The target is 3-beta hydroxysteroid dehydrogenase from Pseudomonadota.

Target sequence: MGDVEGTTNEAWDMVHKVDLDSVFYGCKYALPLMRDSGNGSIINISSISGIVAGHNFTAYNSAKAAVRHLSKSVALHCARTTSLVRCNSLHPVFARTEILEALLKDTSSDMLAKLEKQIPVRKLAEVEDIANAILFLASDESKMITGTEIVIDGGLSAQ

Starting minibinder: MKKLVAVNFQSPEDLKIADEYIDELAEILKKVYKENYKFDATVYLIYIPKGSKDLKIKVKEVELN

The two are predicted to dock like this:
Amino acid sequence: MGDVEGTTNEAWDMVHKVDLDSVFYGCKYALPLMRDSGNGSIINISSISGIVAGHNFTAYNSAKAAVRHLSKSVALHCARTTSLVRCNSLHPVFARTEILEALLKDTSSDMLAKLEKQIPVRKLAEVEDIANAILFLASDESKMITGTEIVIDGGLSAQ
Amino acid sequence: MKKLVAVNFQSPEDLKIADEYIDELAEILKKVYKENYKFDATVYLIYIPKGSKDLKIKVKEVELN
């Protein structure tokens, strides 16, 4: 991924197809299943990059920000047309997954420490942190939460 | 009453690794659910595998009960 000058049109298009259009397709898939349930929750995984941007990863920043705003549109639609379907976006900082650890193995171990140092709580998110947010947003405890961002970033964006 | 949950996310770049991530999330959802929640739910994990040539969504269903 590159900055605005280094990102090819083809890379831009692919990032938006995979990281944005997928979410739109997923919302369209889910709505008929949930419309009359009285108990639906749509959770769109974005990133902290959908809240704060960097100069690099231009296409990724764009797609993740668009997921954030798409989620608001879907939430308002659901409020008008469904029986209590909610829609929210989730914005984790880098999560410690087997996939991330494999990718970082081919870079220096200093990169992981640098990522953690940027985060006020000094830890990456874990998959459990994402799972906890999903289950909270599924539960009745979040019944008034729709059209908003759930930020799981250890305080990074509060600075 | 059964909850219906749709989680829309993007796969990692490698399709093989993407399937493992989906499975990891599914297992951790079940683990956290059993420790903390009593509601019944169907969770639809929805994604496009990154190397997909047809760019169609895939859906993995997870039952929480």

Every structure and binding effect described here comes from computational prediction, not laboratory testing.

## Round 1

N8W, I28R and I57Y in the starting binder: gain, loss, or wash?

Prediction: a wash. In the binder's first strand, Trp8 keeps the backbone hydrogen bonds to target Ile43 and Ile45 but loses Asn8's hydrogen bond to target Asn44. Helix residue Arg28 forms a salt bridge with target Glu128, while loop residue Tyr57 leaves target Tyr25 and Tyr29 to hydrogen-bond with Ser22. These trades may cancel, and the starting design stays.

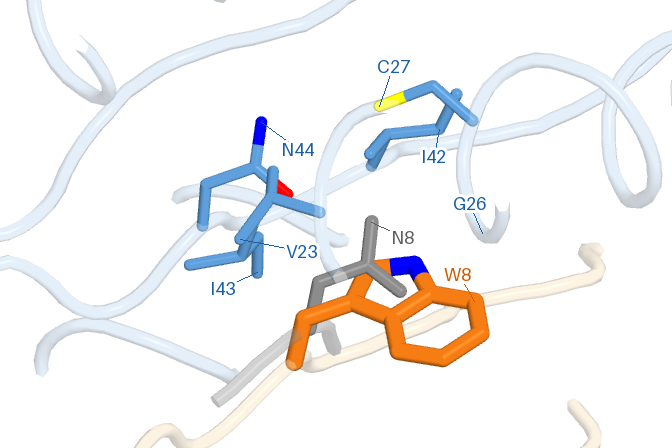
N8W near target Val23, Gly26 and Asn44, with the old side chain gray, the new one orange and target residues blue. Throughout, dashed lines are the polar contacts of just the one model drawn; some don't hold up in repeat predictions, and the text doesn't count them.

## Round 2

How does binding shift, if at all, with V7F, L25F and Y44I?

Prediction: it drops sharply. Binder Val7 nestles against target Ile43, Ile45 and Ile134, whereas Phe7 reaches only Ile45. Binder Phe25 gains contact with the target helix around Ile130, and Ile44 nearly loses target Leu33. Two added rings may crowd the space between strand and helix, though no mutation is tested alone.

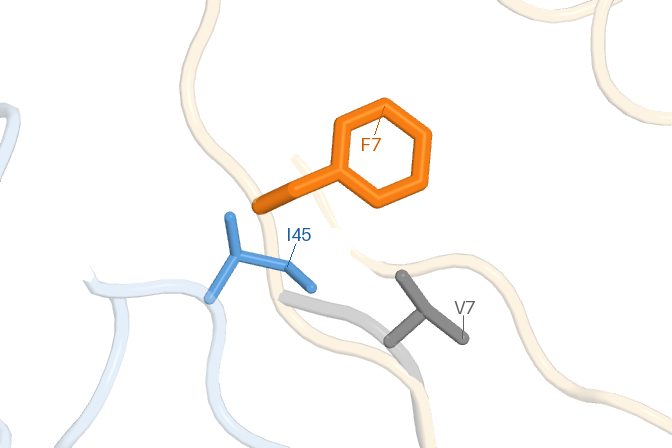
V7F beside target Ile45, with the old binder overlaid on the new pose.

## Round 3

Should we prioritize a binder carrying L4F and I48F?

Prediction: no particular reason, as binding is about unchanged. Binder Phe4 preserves leucine's contacts with target Met34 and Ser37, along with the strand pairing. Loop residue Phe48 adds target Val18 to its contact with Ser22. Both sites seem to have room for a ring, but neither mutation is kept.

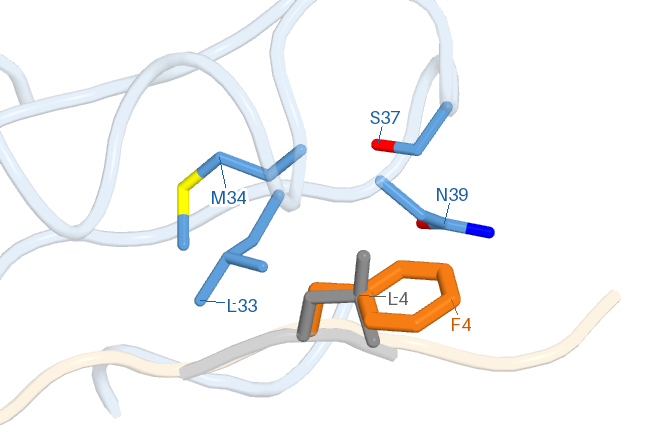
L4F among target Leu33, Met34, Ser37 and Asn39.

## Round 4

Do P12K and I57T affect how the binder holds the target?

Prediction: they don't appear to. Where binder Pro12 has no lasting contact, lysine lies against target Tyr60 and makes a backbone hydrogen bond to Asp19. The smaller, polar Thr57 lets go of target Tyr25 and Tyr29. One loop's gain may offset the other's loss, and the starting design remains.

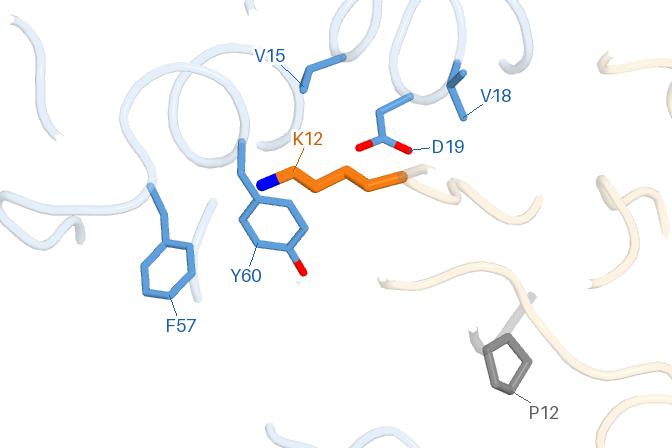
P12K near target Asp19 and Tyr60, with the old binder overlaid on the new pose.

## Round 5

Is the combination of A6R, L29K and K50R a gain, a loss, or a wash?

Prediction: a large loss, with no reliable bound structure. Binder Ala6 originally sits against target Ile42 within the paired strand, and Leu29 covers target Ala131, Ile134 and Leu135. Long, charged side chains plausibly suit neither hydrophobic site. Binder Lys50 has no stable contact to lose.

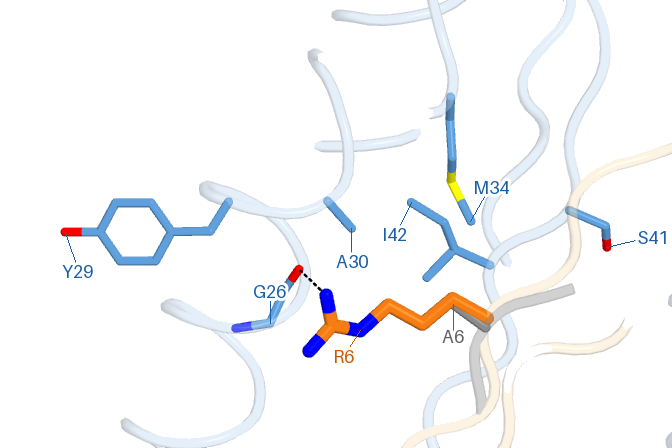
A6R with target Ala30, Met34, Ser41 and Ile42.

## Round 6

Which way, if any, do K3Q, N8E and P12I move binding?

Prediction: downward. Neutral Gln3 loses lysine's salt bridge to target Asp140 and its hydrogen bond to Asn39. Binder Glu8 exchanges the bond to target Asn44 for one to the Cys27 backbone, and Ile12 makes no lasting contact. Round 1 tolerates losing the Asn44 bond, so the missing salt bridge or a partly buried glutamate is a likelier cause.

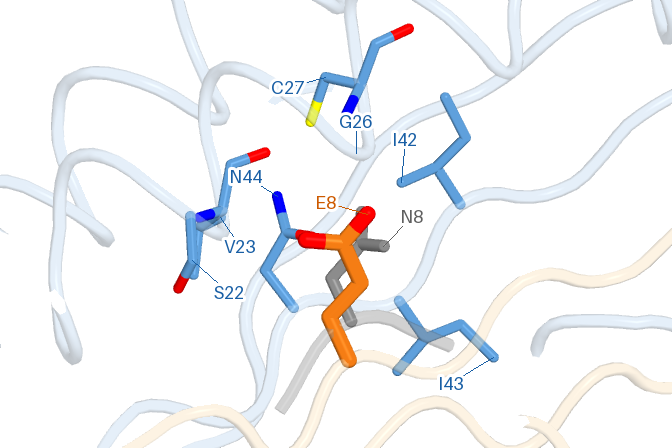
N8E near target Val23, Gly26, Cys27 and Asn44.

## Round 7

Does the F9Y and E24K variant deserve priority?

Prediction: no, binding falls steeply and the binder finds no dependable placement. Binder Phe9 rests on target Ile45, where an added hydroxyl might be awkward to bury. Binder Glu24 lies near target Glu98, so lysine should in principle relieve a repulsion. Without a trustworthy structure, the cause stays open.

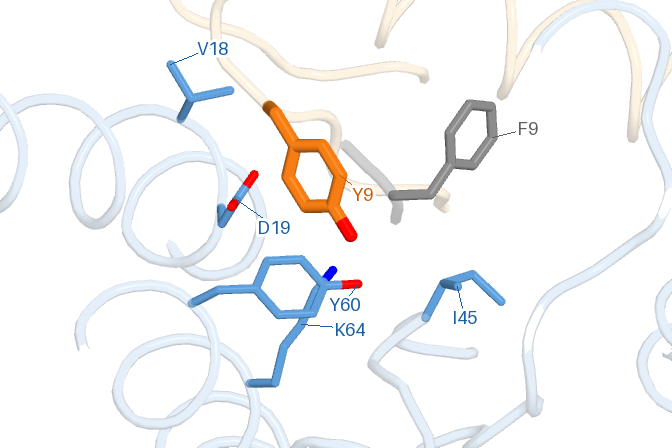
F9Y near target Asp19, Ile45 and Lys64, with the variant overlaid on the earlier design's pose.

## Round 8

Do K2N and I48M make a difference to binding?

Prediction: they seem to, and it weakens greatly. Binder Lys2 only grazes target Asn39, and asparagine loses that touch. Binder Met48 keeps target Ser22 and adds Tyr25, while binder Ile57 slips off target Tyr29. These modest changes don't explain so large a drop.

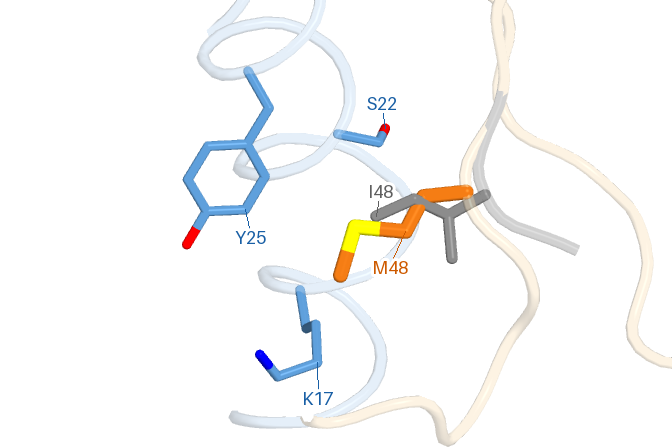
I48M beside target Lys17, Ser22 and Tyr25.

## Round 9

What about V5W with A6V: gain, loss, or wash?

Prediction: a heavy loss. Binder Trp5 extends from target Ala138 to Leu135, but Val6 loses Ile42 and the backbone bond to Ser41. Binder Leu4's backbone bond to target Asn39 also goes. Extra bulk seems to pry the paired strands apart, consistent with the arginine tried at position 6.

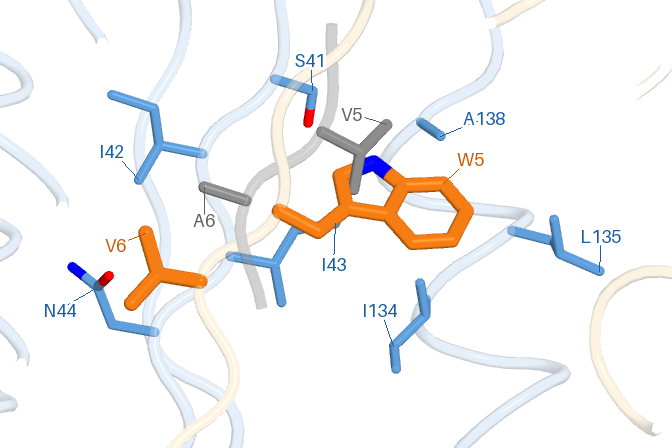
A6V and V5W near target Ser41, Ile43, Leu135 and Ala138, with the old binder overlaid on the new pose.

## Round 10

How does binding respond to I17L and E24D?

Prediction: it hardly shifts. In the binder's helix, residue 17 moves from target Ile99 to Glu98. The shorter Asp24 escapes the like charge of target Glu98 and just brushes Val127. That repulsion may matter little, and the starting design is still the best design so far.

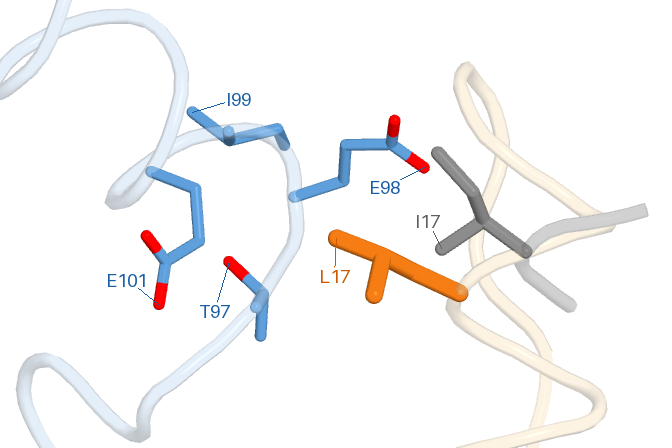
I17L beside target Thr97, Glu98, Ile99 and Glu101.

## Round 11

Should V7I, Q10S and Y37K go to the front of the queue?

Prediction: no particular reason, since binding stays about level. Binder Ile7 holds target Ile45 and Ile134 but loses Ile43. Binder Ser10 keeps glutamine's bond to the target Ile45 backbone and adds hydrogen bonds to Asp19 and Lys64, while Lys37 gives up tyrosine's contact with target Leu135. New polar bonds may balance lost packing, and nothing is carried forward.

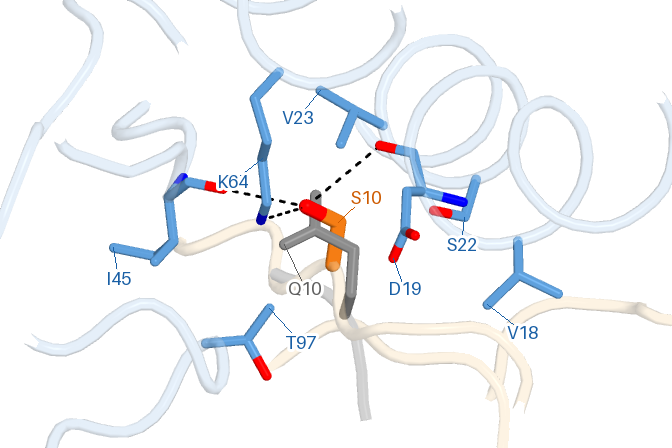
Q10S among target Asp19, Ile45 and Lys64.

## Round 12

Is binding affected by L29M, Y33I and F39N?

Prediction: it seems so, becoming much weaker. Binder Met29 loses target Leu135, Ile33 scarcely reaches it, and Asn39 abandons phenylalanine's contacts with target Ala138 and Ser139. All three thin the cover over one largely hydrophobic stretch of the target, which probably explains their joint cost.

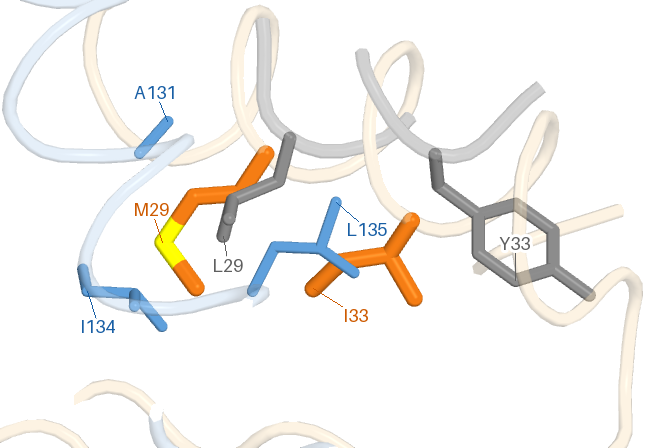
L29M and Y33I facing target Ala131, Ile134 and Leu135.

## Round 13

L29P, V32T and I57L: gain, loss, or wash?

Prediction: a large loss. Binder Pro29 and Thr32 both lose their hold on the target helix carrying Leu135, while Leu57 keeps target Tyr25 but not Tyr29. Proline lacks the amide hydrogen that a helix needs, so it may distort the binder as well as remove leucine's packing.

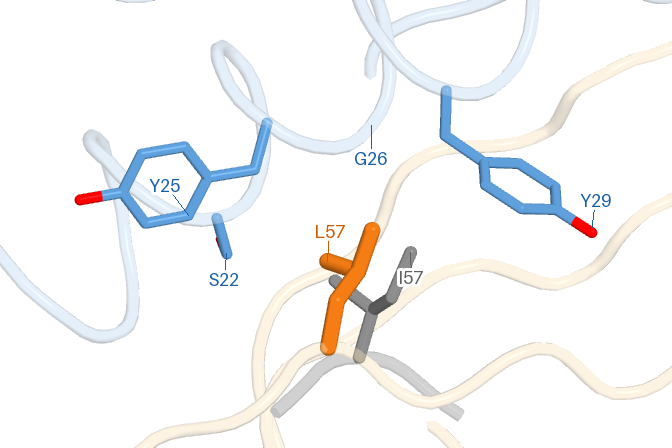
I57L near target Ser22, Tyr25 and Tyr29.

## Round 14

Where does binding go with Y33H and L55G?

Prediction: it shifts upward. Binder His33 keeps a ring against target Leu135, and Gly55 gives up leucine's contact with target Lys17. Elsewhere, binder Tyr21 and Leu25 settle onto target Val127, with Leu25 also reaching Ala131. Those contacts also appear in round 10 without benefit, so they don't explain the gain alone. Both mutations are kept, making this the best design so far.

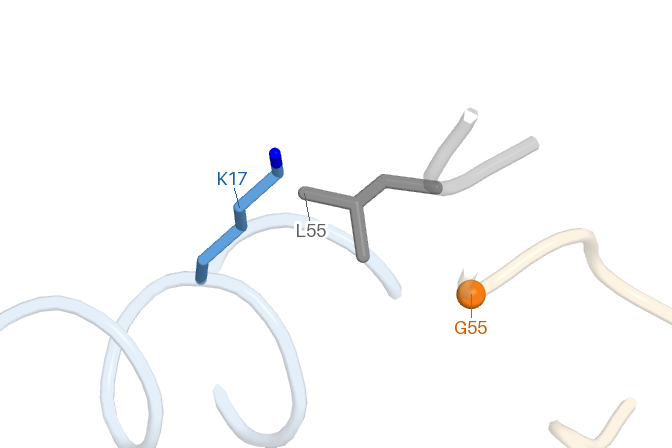
L55G beside target Lys17.

## Round 15

Should we prioritize adding Q10E, A18M and I48V to that design?

Prediction: yes, binding rises. Binder Gln10, by now making a backbone hydrogen bond to target Lys64, becomes a glutamate that forms a salt bridge with it, despite nearby target Asp19 and Glu98. Residue 48 moves from target Val18 to Ser22 and Tyr25, and Met18, like the alanine before it, makes no stable contact. Binder Phe9 and Ser11 gain backbone hydrogen bonds to target Ser22 and Val18. A better-anchored loop may be the reason, and all three mutations carry forward.

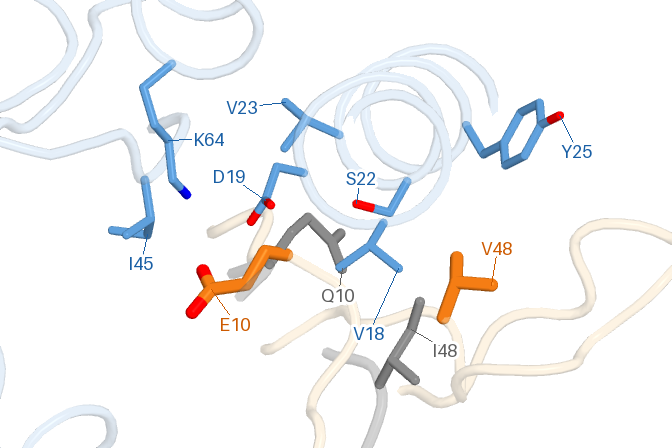
Q10E and I48V with target Asp19, Ser22, Tyr25 and Lys64.

## Round 16

Do D14P, K50F and L64E change binding relative to the best design so far?

Prediction: they seem to, weakening it severely. Binder Asp14 and Leu64 lose faint contacts with target Glu101 and Leu135, and Phe50 loses lysine's packing on target Val18. Binder Phe9's bond to target Ser22 disappears too. Proline may reshape the nearby loop, but the three effects can't be separated, and none is kept.

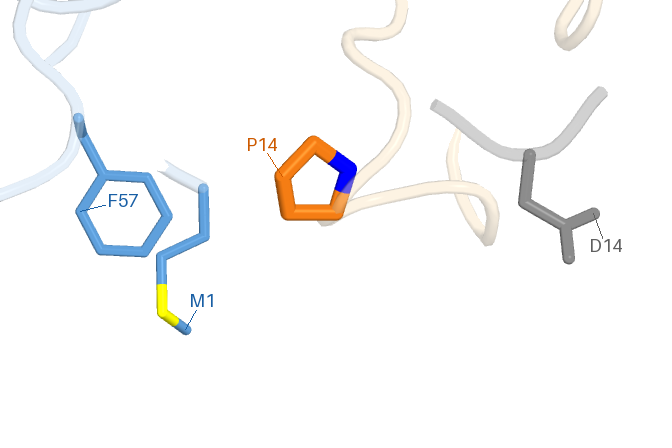
D14P with target Met1 and Phe57, with the old binder overlaid on the new pose.

## What the target favors

The best design overall comes from round 15. It carries Q10E, A18M, Y33H, I48V and L55G, and is predicted to bind better than the start, with a confidently modelled interface.

Final sequence: MKKLVAVNFESPEDLKIMDEYIDELAEILKKVHKENYKFDATVYLIYVPKGSKDGKIKVKEVELN

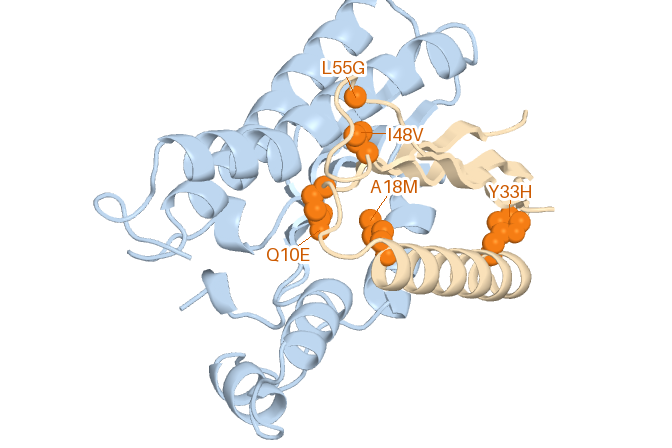
The final complex, with the target pale blue, the binder pale orange and side chains that differ from the start as orange spheres.

The predictions favor a binder strand whose residues 4, 6 and 8 pair with the backbone of target Asn39 to Ile45. Along it, they prefer small Ala6, compact Val5, valine or isoleucine at 7, and Phe9 against target Ile45. Charged residues flank the strand, with Lys3 meeting target Asp140 and Glu10 meeting target Lys64.

They also favor hydrophobic cover over target Val127 to Ala138, supplied by binder Leu25, Leu29, Val32, a ring at 33 and Phe39. On the strand's other side, binder Ile46, Val48 and Ile57 rest against target Ser22, Tyr25 and Tyr29, although position 57 tolerates change.

The changes to avoid are added bulk at binder positions 5 and 6, a ring at 7, replacement of Leu29 and loss of packing around target Leu135. Each accompanies a large predicted drop, though always alongside other mutations.